Tuning a minibinder against a hydrogenase expression/formation protein

The target is a Hyphomicrobiales hydrogenase expression/formation protein, or possibly one domain of it: MPASLRQMLHERHHLPLVDEANVEAFLAPTPAAPPHSALFFAGDPRERPETRDLAVILPQLLQAFAGRLRGALVAADAEPALKERFCVRVLPSLVILRDAEILGVLPKVYDWADYVARIEAMLHPDAPALVAKSGPRTQIAFASRETAP

The starting binder has 89 residues: SYEDLSEEEREKTKKELLKKLRKLFRELREINRREKEEGAEGFTEEDRERKYRLLRASNKYQRILEDYFLTEEEYEEIDKEFLDAYFGN

Computed backbone of the complex, before any changes:
Amino acid sequence: MPASLRQMLHERHHLPLVDEANVEAFLAPTPAAPPHSALFFAGDPRERPETRDLAVILPQLLQAFAGRLRGALVAADAEPALKERFCVRVLPSLVILRDAEILGVLPKVYDWADYVARIEAMLHPDAPALVAKSGPRTQIAFASRETAP
Amino acid sequence: SYEDLSEEEREKTKKELLKKLRKLFRELREINRREKEEGAEGFTEEDRERKYRLLRASNKYQRILEDYFLTEEEYEEIDKEFLDAYFGN
Repeated sequence: MPASLRQMLHERHHLPLVDEANVEAFLAPTPAAPPHSALFFAGDPRERPETRDLAVILPQLLQAFAGRLRGALVAADAEPALKERFCVRVLPSLVILRDAEILGVLPKVYDWADYVARIEAMLHPDAPALVAKSGPRTQIAFASRETAP
Repeated sequence: SYEDLSEEEREKTKKELLKKLRKLFRELREINRREKEEGAEGFTEEDRERKYRLLRASNKYQRILEDYFLTEEEYEEIDKEFLDAYFGN
């Protein structure tokens, strides 16, 4: 089943596979493609029943947002390295981006209406990027970059 | 708990779950056929939510059957039936 689910998404639903070597190219802005992307960090469906749910739901979400949201599957061997880059702590997760800017991470599985509402909000032109929570370390890093000579 | 069922209860429960699952597969085939005929423009948000519920329910019953009731061979047959239903004809 696990190979079958990834094979289903890649070969029959035509989701590109992304890894460390090509993820930036996939996300790069192009005039012909929408700027928003969904990256699927699937995990192992034998260990995580939610992976199986998200794998069959993701094509439905991409169809509902056709023309506005591109999808890709993260290669299994690239998940450990890319999880850190994309703020993924839980598998499965769906990461929503505008170009290379992370707009949000959707862990596990939501109801249909919740998915639609959350993704619609992230696709809004004014949607804020995911930012570090306010705090001493975050404030110090941000202030140093902006105020240091 | 499915582990606590008597042999008679297990067989009855297995049959009921398979009946529900195969009904879901028939409904999934029908909604996929309609989606092909109507195209994306004719497939409403209510249709998408119904398809979502069918897929989630199908996965739920498949997981229960696989974890508690099916042999490995039966699991492979059910998985093939699901993929045929999911992709349609």

The site is mostly helical. Helix 2 of the binder runs from target W112, past the nonpolar I57 and V56, to the charged R52 and D53, while helix 3 reaches target M1, M8, R12 and H13. All structures and binding effects here are computed predictions, not measurements. Each trial mutates the best binder so far, called the parent sequence.

What do E49F and Y52W do? Both original residues touch target W112, and Y52 also hydrogen-bonds to the backbone of target Y110. The pair is predicted to be deleterious. F49 finds no steady partner, and W52 packs without the hydrogen bond, so extra aromatic bulk may be a poor substitute for that bond.

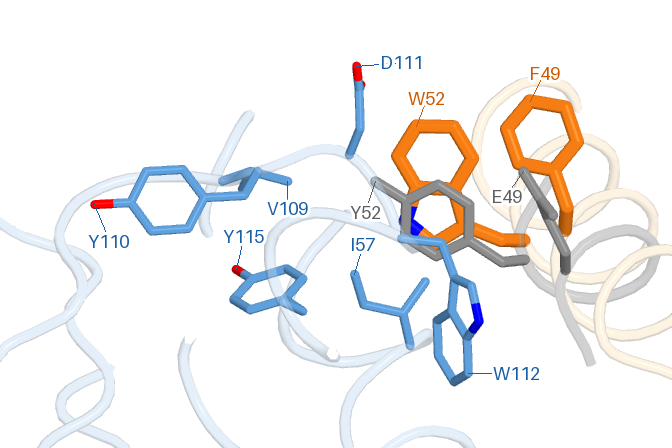
Y52W and E49F near target I57, Y110 and W112, with old side chains gray, new ones orange and target residues blue. Each close-up shows one of several predicted models, with close polar atoms joined by dashes; the discussion ignores those that don't recur across predictions.

How about N59D and D79S? N59 hydrogen-bonds to target R52 and D53, and D79 rests against target M1. The result is a large predicted loss, with no reliable binding pose. A carboxylate beside target D53 could be repelled, though either mutation may be responsible.

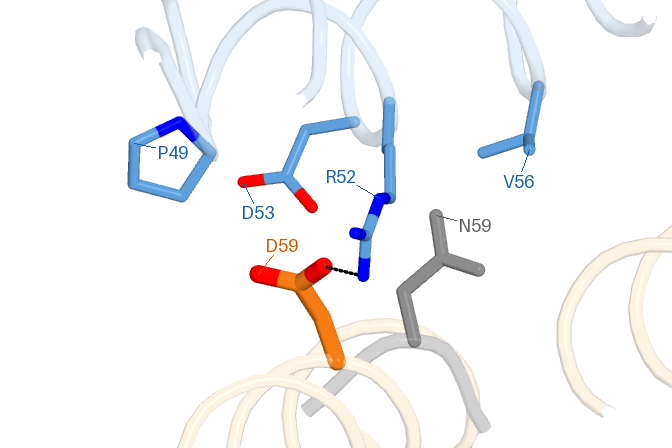
N59D beside target R52 and D53.

What happens with Y52H and F87Y? Y52 lies against target I57, D111 and W112, and F87 against target M8, R12 and H13. This is a better predicted binder and becomes the parent sequence. H52 keeps those neighbors, adds target Y115 and bonds to the backbones of target Y110 and W112, while Y87 bonds to target H13. Both rings combine packing with a new hydrogen bond, so either could contribute.

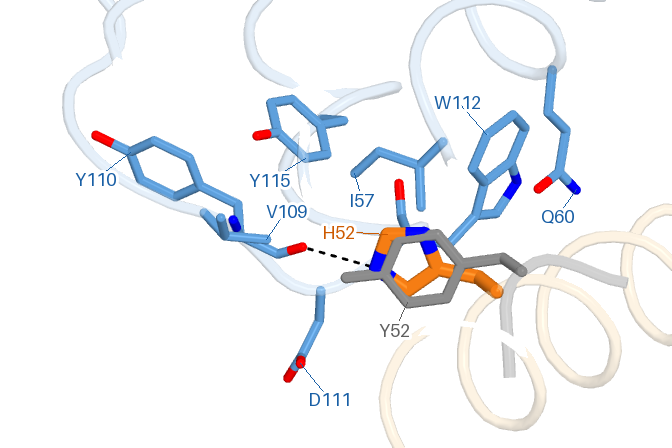
Y52H among target I57, Y110, W112 and Y115.

What if H52Y restores the tyrosine, alongside E76Y? H52 bonds to the target backbone, whereas E76 has no steady target contact. The combination is predicted to be strongly damaging. Y52 lacks histidine's contacts with target Y115 and the W112 backbone, suggesting that the smaller ring fits better, although E76Y could also matter.

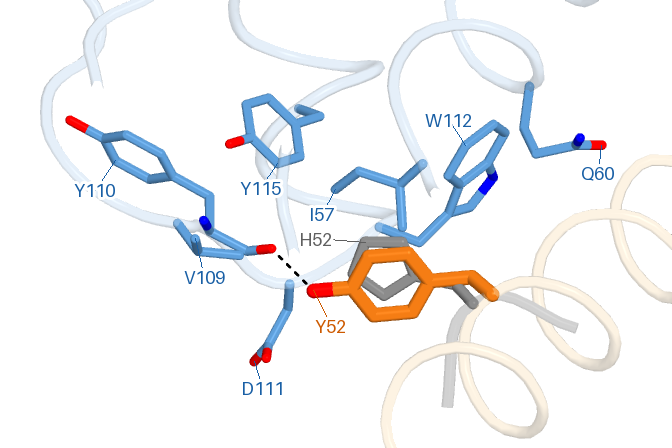
H52Y among target Y110, W112 and Y115.

How do R63Y and D79T fare? R63 touches target P49, while D79 touches target M1 and now forms a salt bridge with target R52. The predicted loss is large, and the binder cannot be placed with confidence. Threonine cannot keep that salt bridge, which is one possible cause.

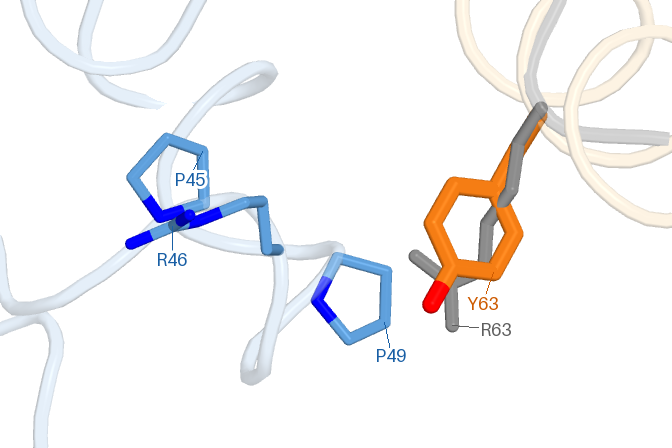
R63Y overlaid on the parent's pose, near target P45, R46 and P49.

What follows from N59Y and E76I? N59 bonds to target R52 and D53, while E76 has no regular partner. This is a far poorer predicted binder, with no dependable pose. A bulky ring may not fit where the small amide sits.

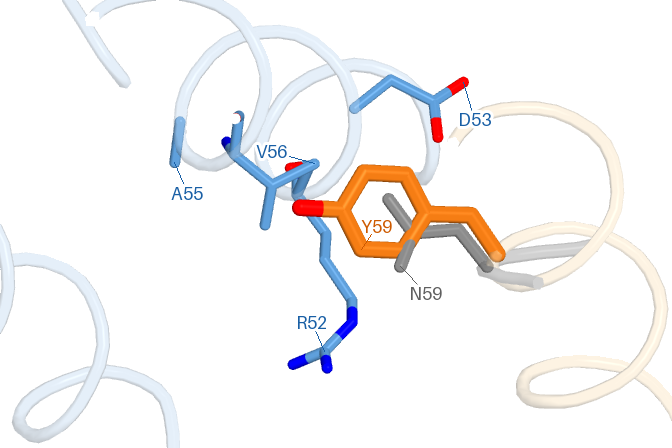
N59Y overlaid on the parent's pose, near target R52, D53 and V56.

What about R63V and Y87A, which shorten the side chains meeting target P49 and target R12 and H13, respectively? Together they give a predicted loss. V63 only grazes target R52, and A87 makes no lasting contact. Losing the tyrosine's packing and hydrogen bond is a plausible cost.

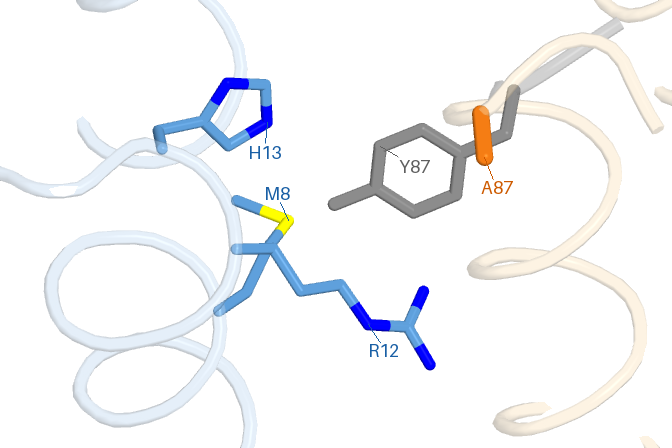
Y87A near target M8, R12 and H13.

How does the interface respond to L55Y and Y75W? L55 sits on target V56 and I57, and Y75 on target M1. The mutations are predicted to be severely deleterious, and no convincing pose emerges. Both add bulk, and tyrosine may crowd a nonpolar patch that suits leucine.

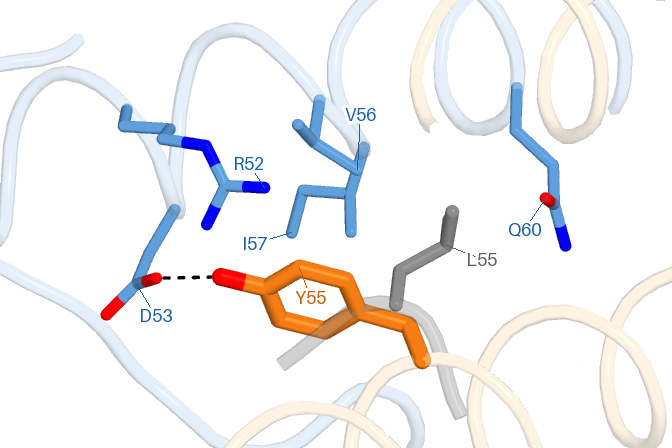
L55Y near target V56, I57 and Q60.

What do E45I and Q62M change? E45 hydrogen-bonds to target W112, and Q62 to target R52. The pair is predicted to be neutral, and the parent sequence stays. I45 has no steady contact, while M62 packs against target R52, so neither hydrogen bond appears essential.

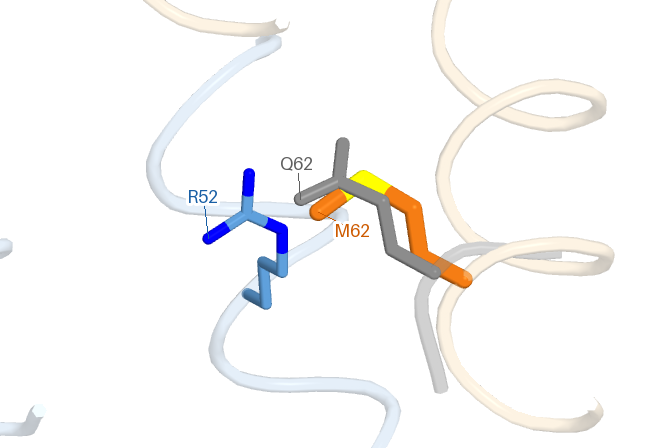
Q62M beside target R52.

And R63P with E76K? Of the original residues, only R63 steadily touches the target, at P49. The variant is a poorer predicted binder. P63 just brushes target R52, which loses its salt bridge to binder D79. Proline may also disturb helix 2, since it lacks a backbone hydrogen-bond donor.

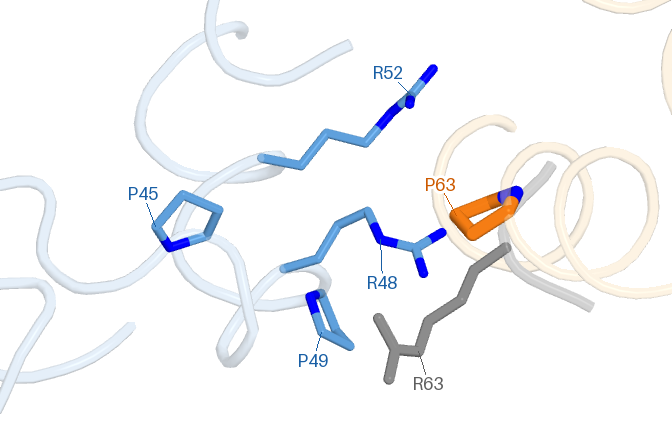
R63P near target P49 and R52.

What comes of E45W and R48K, at two positions that contact target W112? They are predicted to be damaging. W45 trades a hydrogen bond for packing against target W112, A113 and V116, and K48 keeps arginine's contacts. Binder R56 loses its bond to target Y110, but the contacts offer no clear explanation.

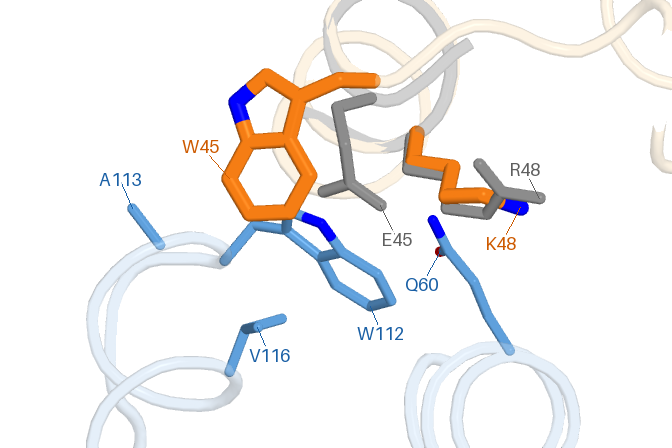
E45W and R48K near target Q60, W112, A113 and V116.

How about R48T with Y87A? R48 leans on target W112, and Y87 on target R12 and H13. A large predicted loss follows. T48 keeps the old contacts, but A87 scarcely reaches target R12, and binder E45 loses its bond to target W112. The missing tyrosine is again a suspect, and threonine's weak helix preference may add to the cost.

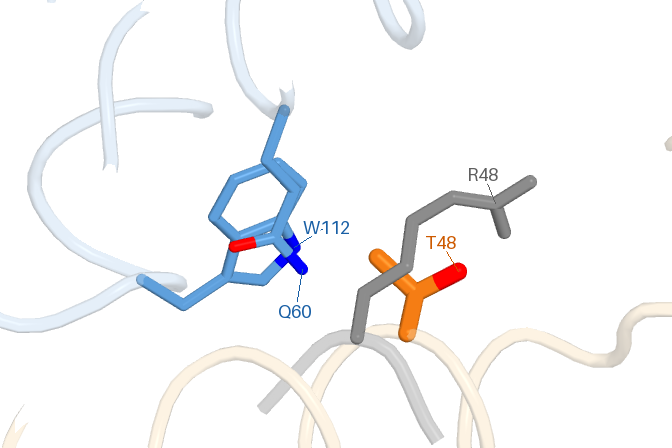
R48T beside target Q60 and W112.

What happens with E49A and N59L? E49 packs against target W112, and N59 bonds to target R52 and D53. The prediction is deleterious. A49 retains its contact, and L59 touches both of asparagine's partners without hydrogen bonds, suggesting that filling this polar spot is not enough.

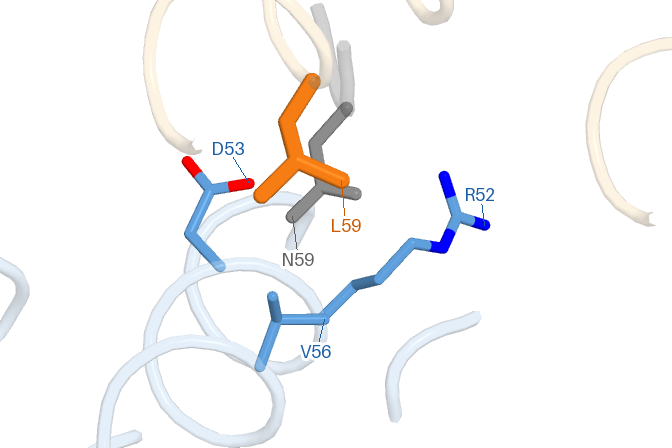
N59L near target R52, D53 and V56.

What if N59R and R63E alter the charges at positions facing target R52, D53 and P49? This is predicted to be highly damaging, leaving no trustworthy pose. Arginine could in principle pair with target D53, but it may be too long or be repelled by target R52.

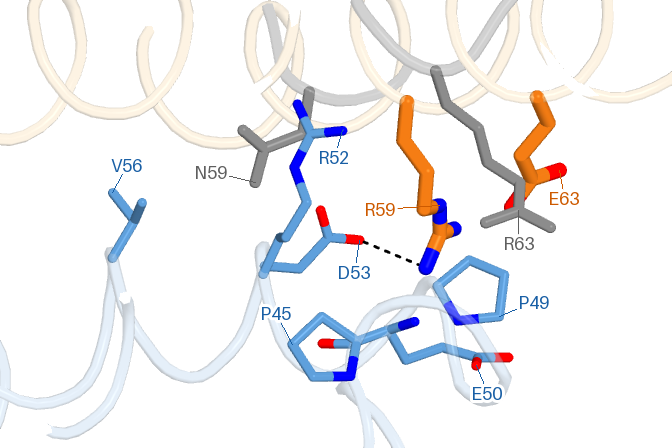
N59R and R63E near target P49, E50, R52 and D53.

How do K51Q and R56L fare? K51 touches target Q60, while R56 touches target V109, bonds to the Y110 backbone and forms a salt bridge with D111. The pair is predicted to be beneficial and is carried into the parent sequence. Q51 adds a hydrogen bond to target Q60, and L56 packs against target D53 and V109. Compact nonpolar packing may make up for arginine's lost polar contacts, though the two effects are not separated.

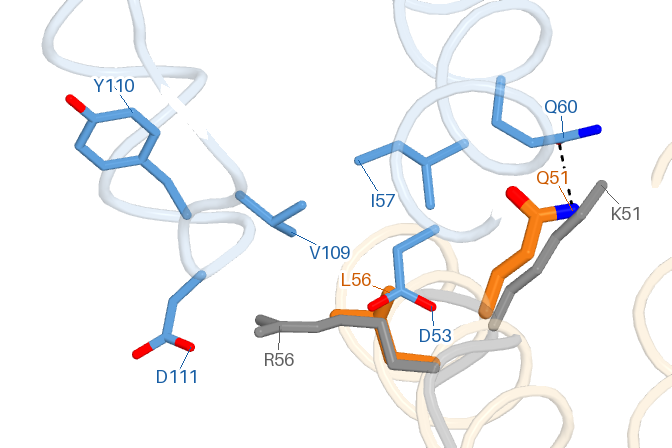
R56L and K51Q near target D53, Q60 and V109.

What about E45Q with the reversal Q51K? E45 bonds to target W112, and Q51 to target Q60. The mutations are predicted to be tolerated without a gain, and are not kept. Q45 preserves its bond, while K51 only packs. This hints that R56L matters more than K51Q in the previous trial, unless E45Q compensates here.

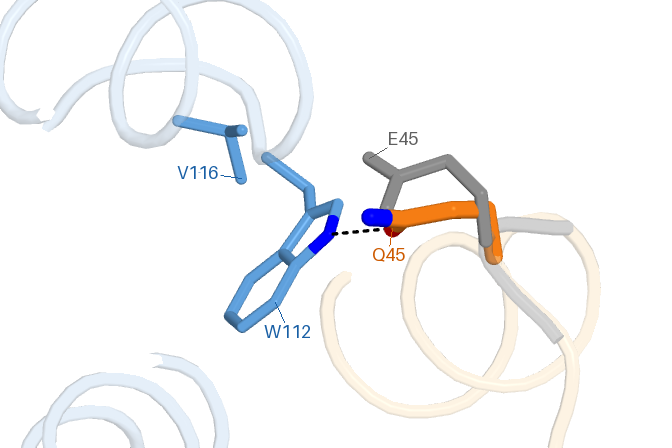
E45Q near target W112 and V116.

What do A40P and R63Y do? A40 lies in a loop without steady target contact, and R63 now only skims target R52. The predicted effect is neutral, so the parent sequence stands. P40 meets target Q63, and Y63 packs against target P49 and R52 and bonds to the P49 backbone, yet these additions bring no evident benefit. Tolerance of R63Y here casts suspicion on its earlier partner, D79T, although the parent sequence differs.

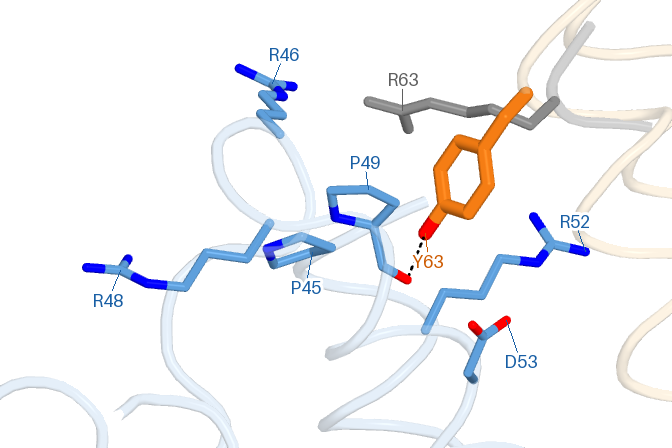
R63Y near target P49 and R52.

What follows from R48V and D79I? R48 rests on target A64 and W112, and D79 on target M1. The variant is a much poorer predicted binder whose placement is uncertain. Both replacements are beta-branched and remove a charge, which could weaken the helices or their electrostatic match to the target.

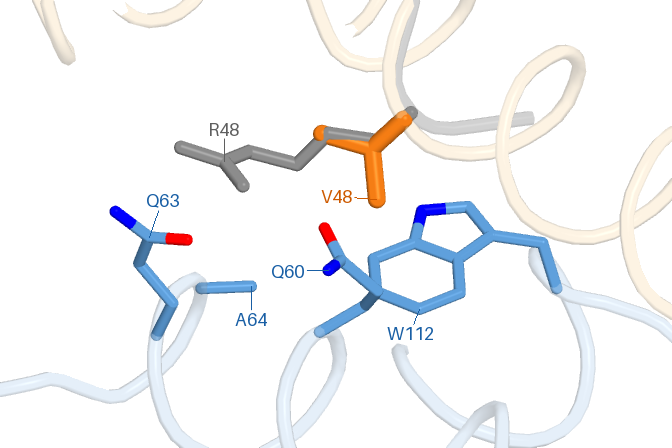
R48V overlaid on the parent's pose, near target Q60, A64 and W112.

The best design overall carries K51Q, Y52H, R56L and F87Y, and is a far better predicted binder than the start: SYEDLSEEEREKTKKELLKKLRKLFRELREINRREKEEGAEGFTEEDRERQHRLLLASNKYQRILEDYFLTEEEYEEIDKEFLDAYYGN

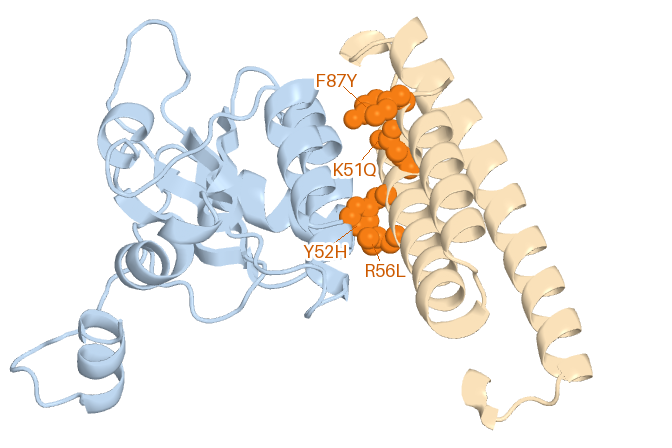
The final complex, with the target pale blue, the binder pale orange and side chains that differ from the start as orange spheres.

For this target, the predictions favor compact side chains along binder helix 2: histidine at 52 to pack by target W112 and bond to the Y110 backbone, leucines at 55 and 56 against target V56, I57 and V109, and asparagine at 59 to bond with target R52 and D53. On helix 3, they favor tyrosine at 87 against target R12 and H13, and aspartate at 79 near target M1. Binder F82 and Y86 also cover target V56, but are untested.

Because the mutations come in pairs, these preferences are inferences. Binder positions 45, 51, 62 and 63 accept some substitutions, while arginine looks safest at 48. The predictions argue against larger rings at 52 or 55, proline at 63, alanine at 87, and replacing N59 or D79.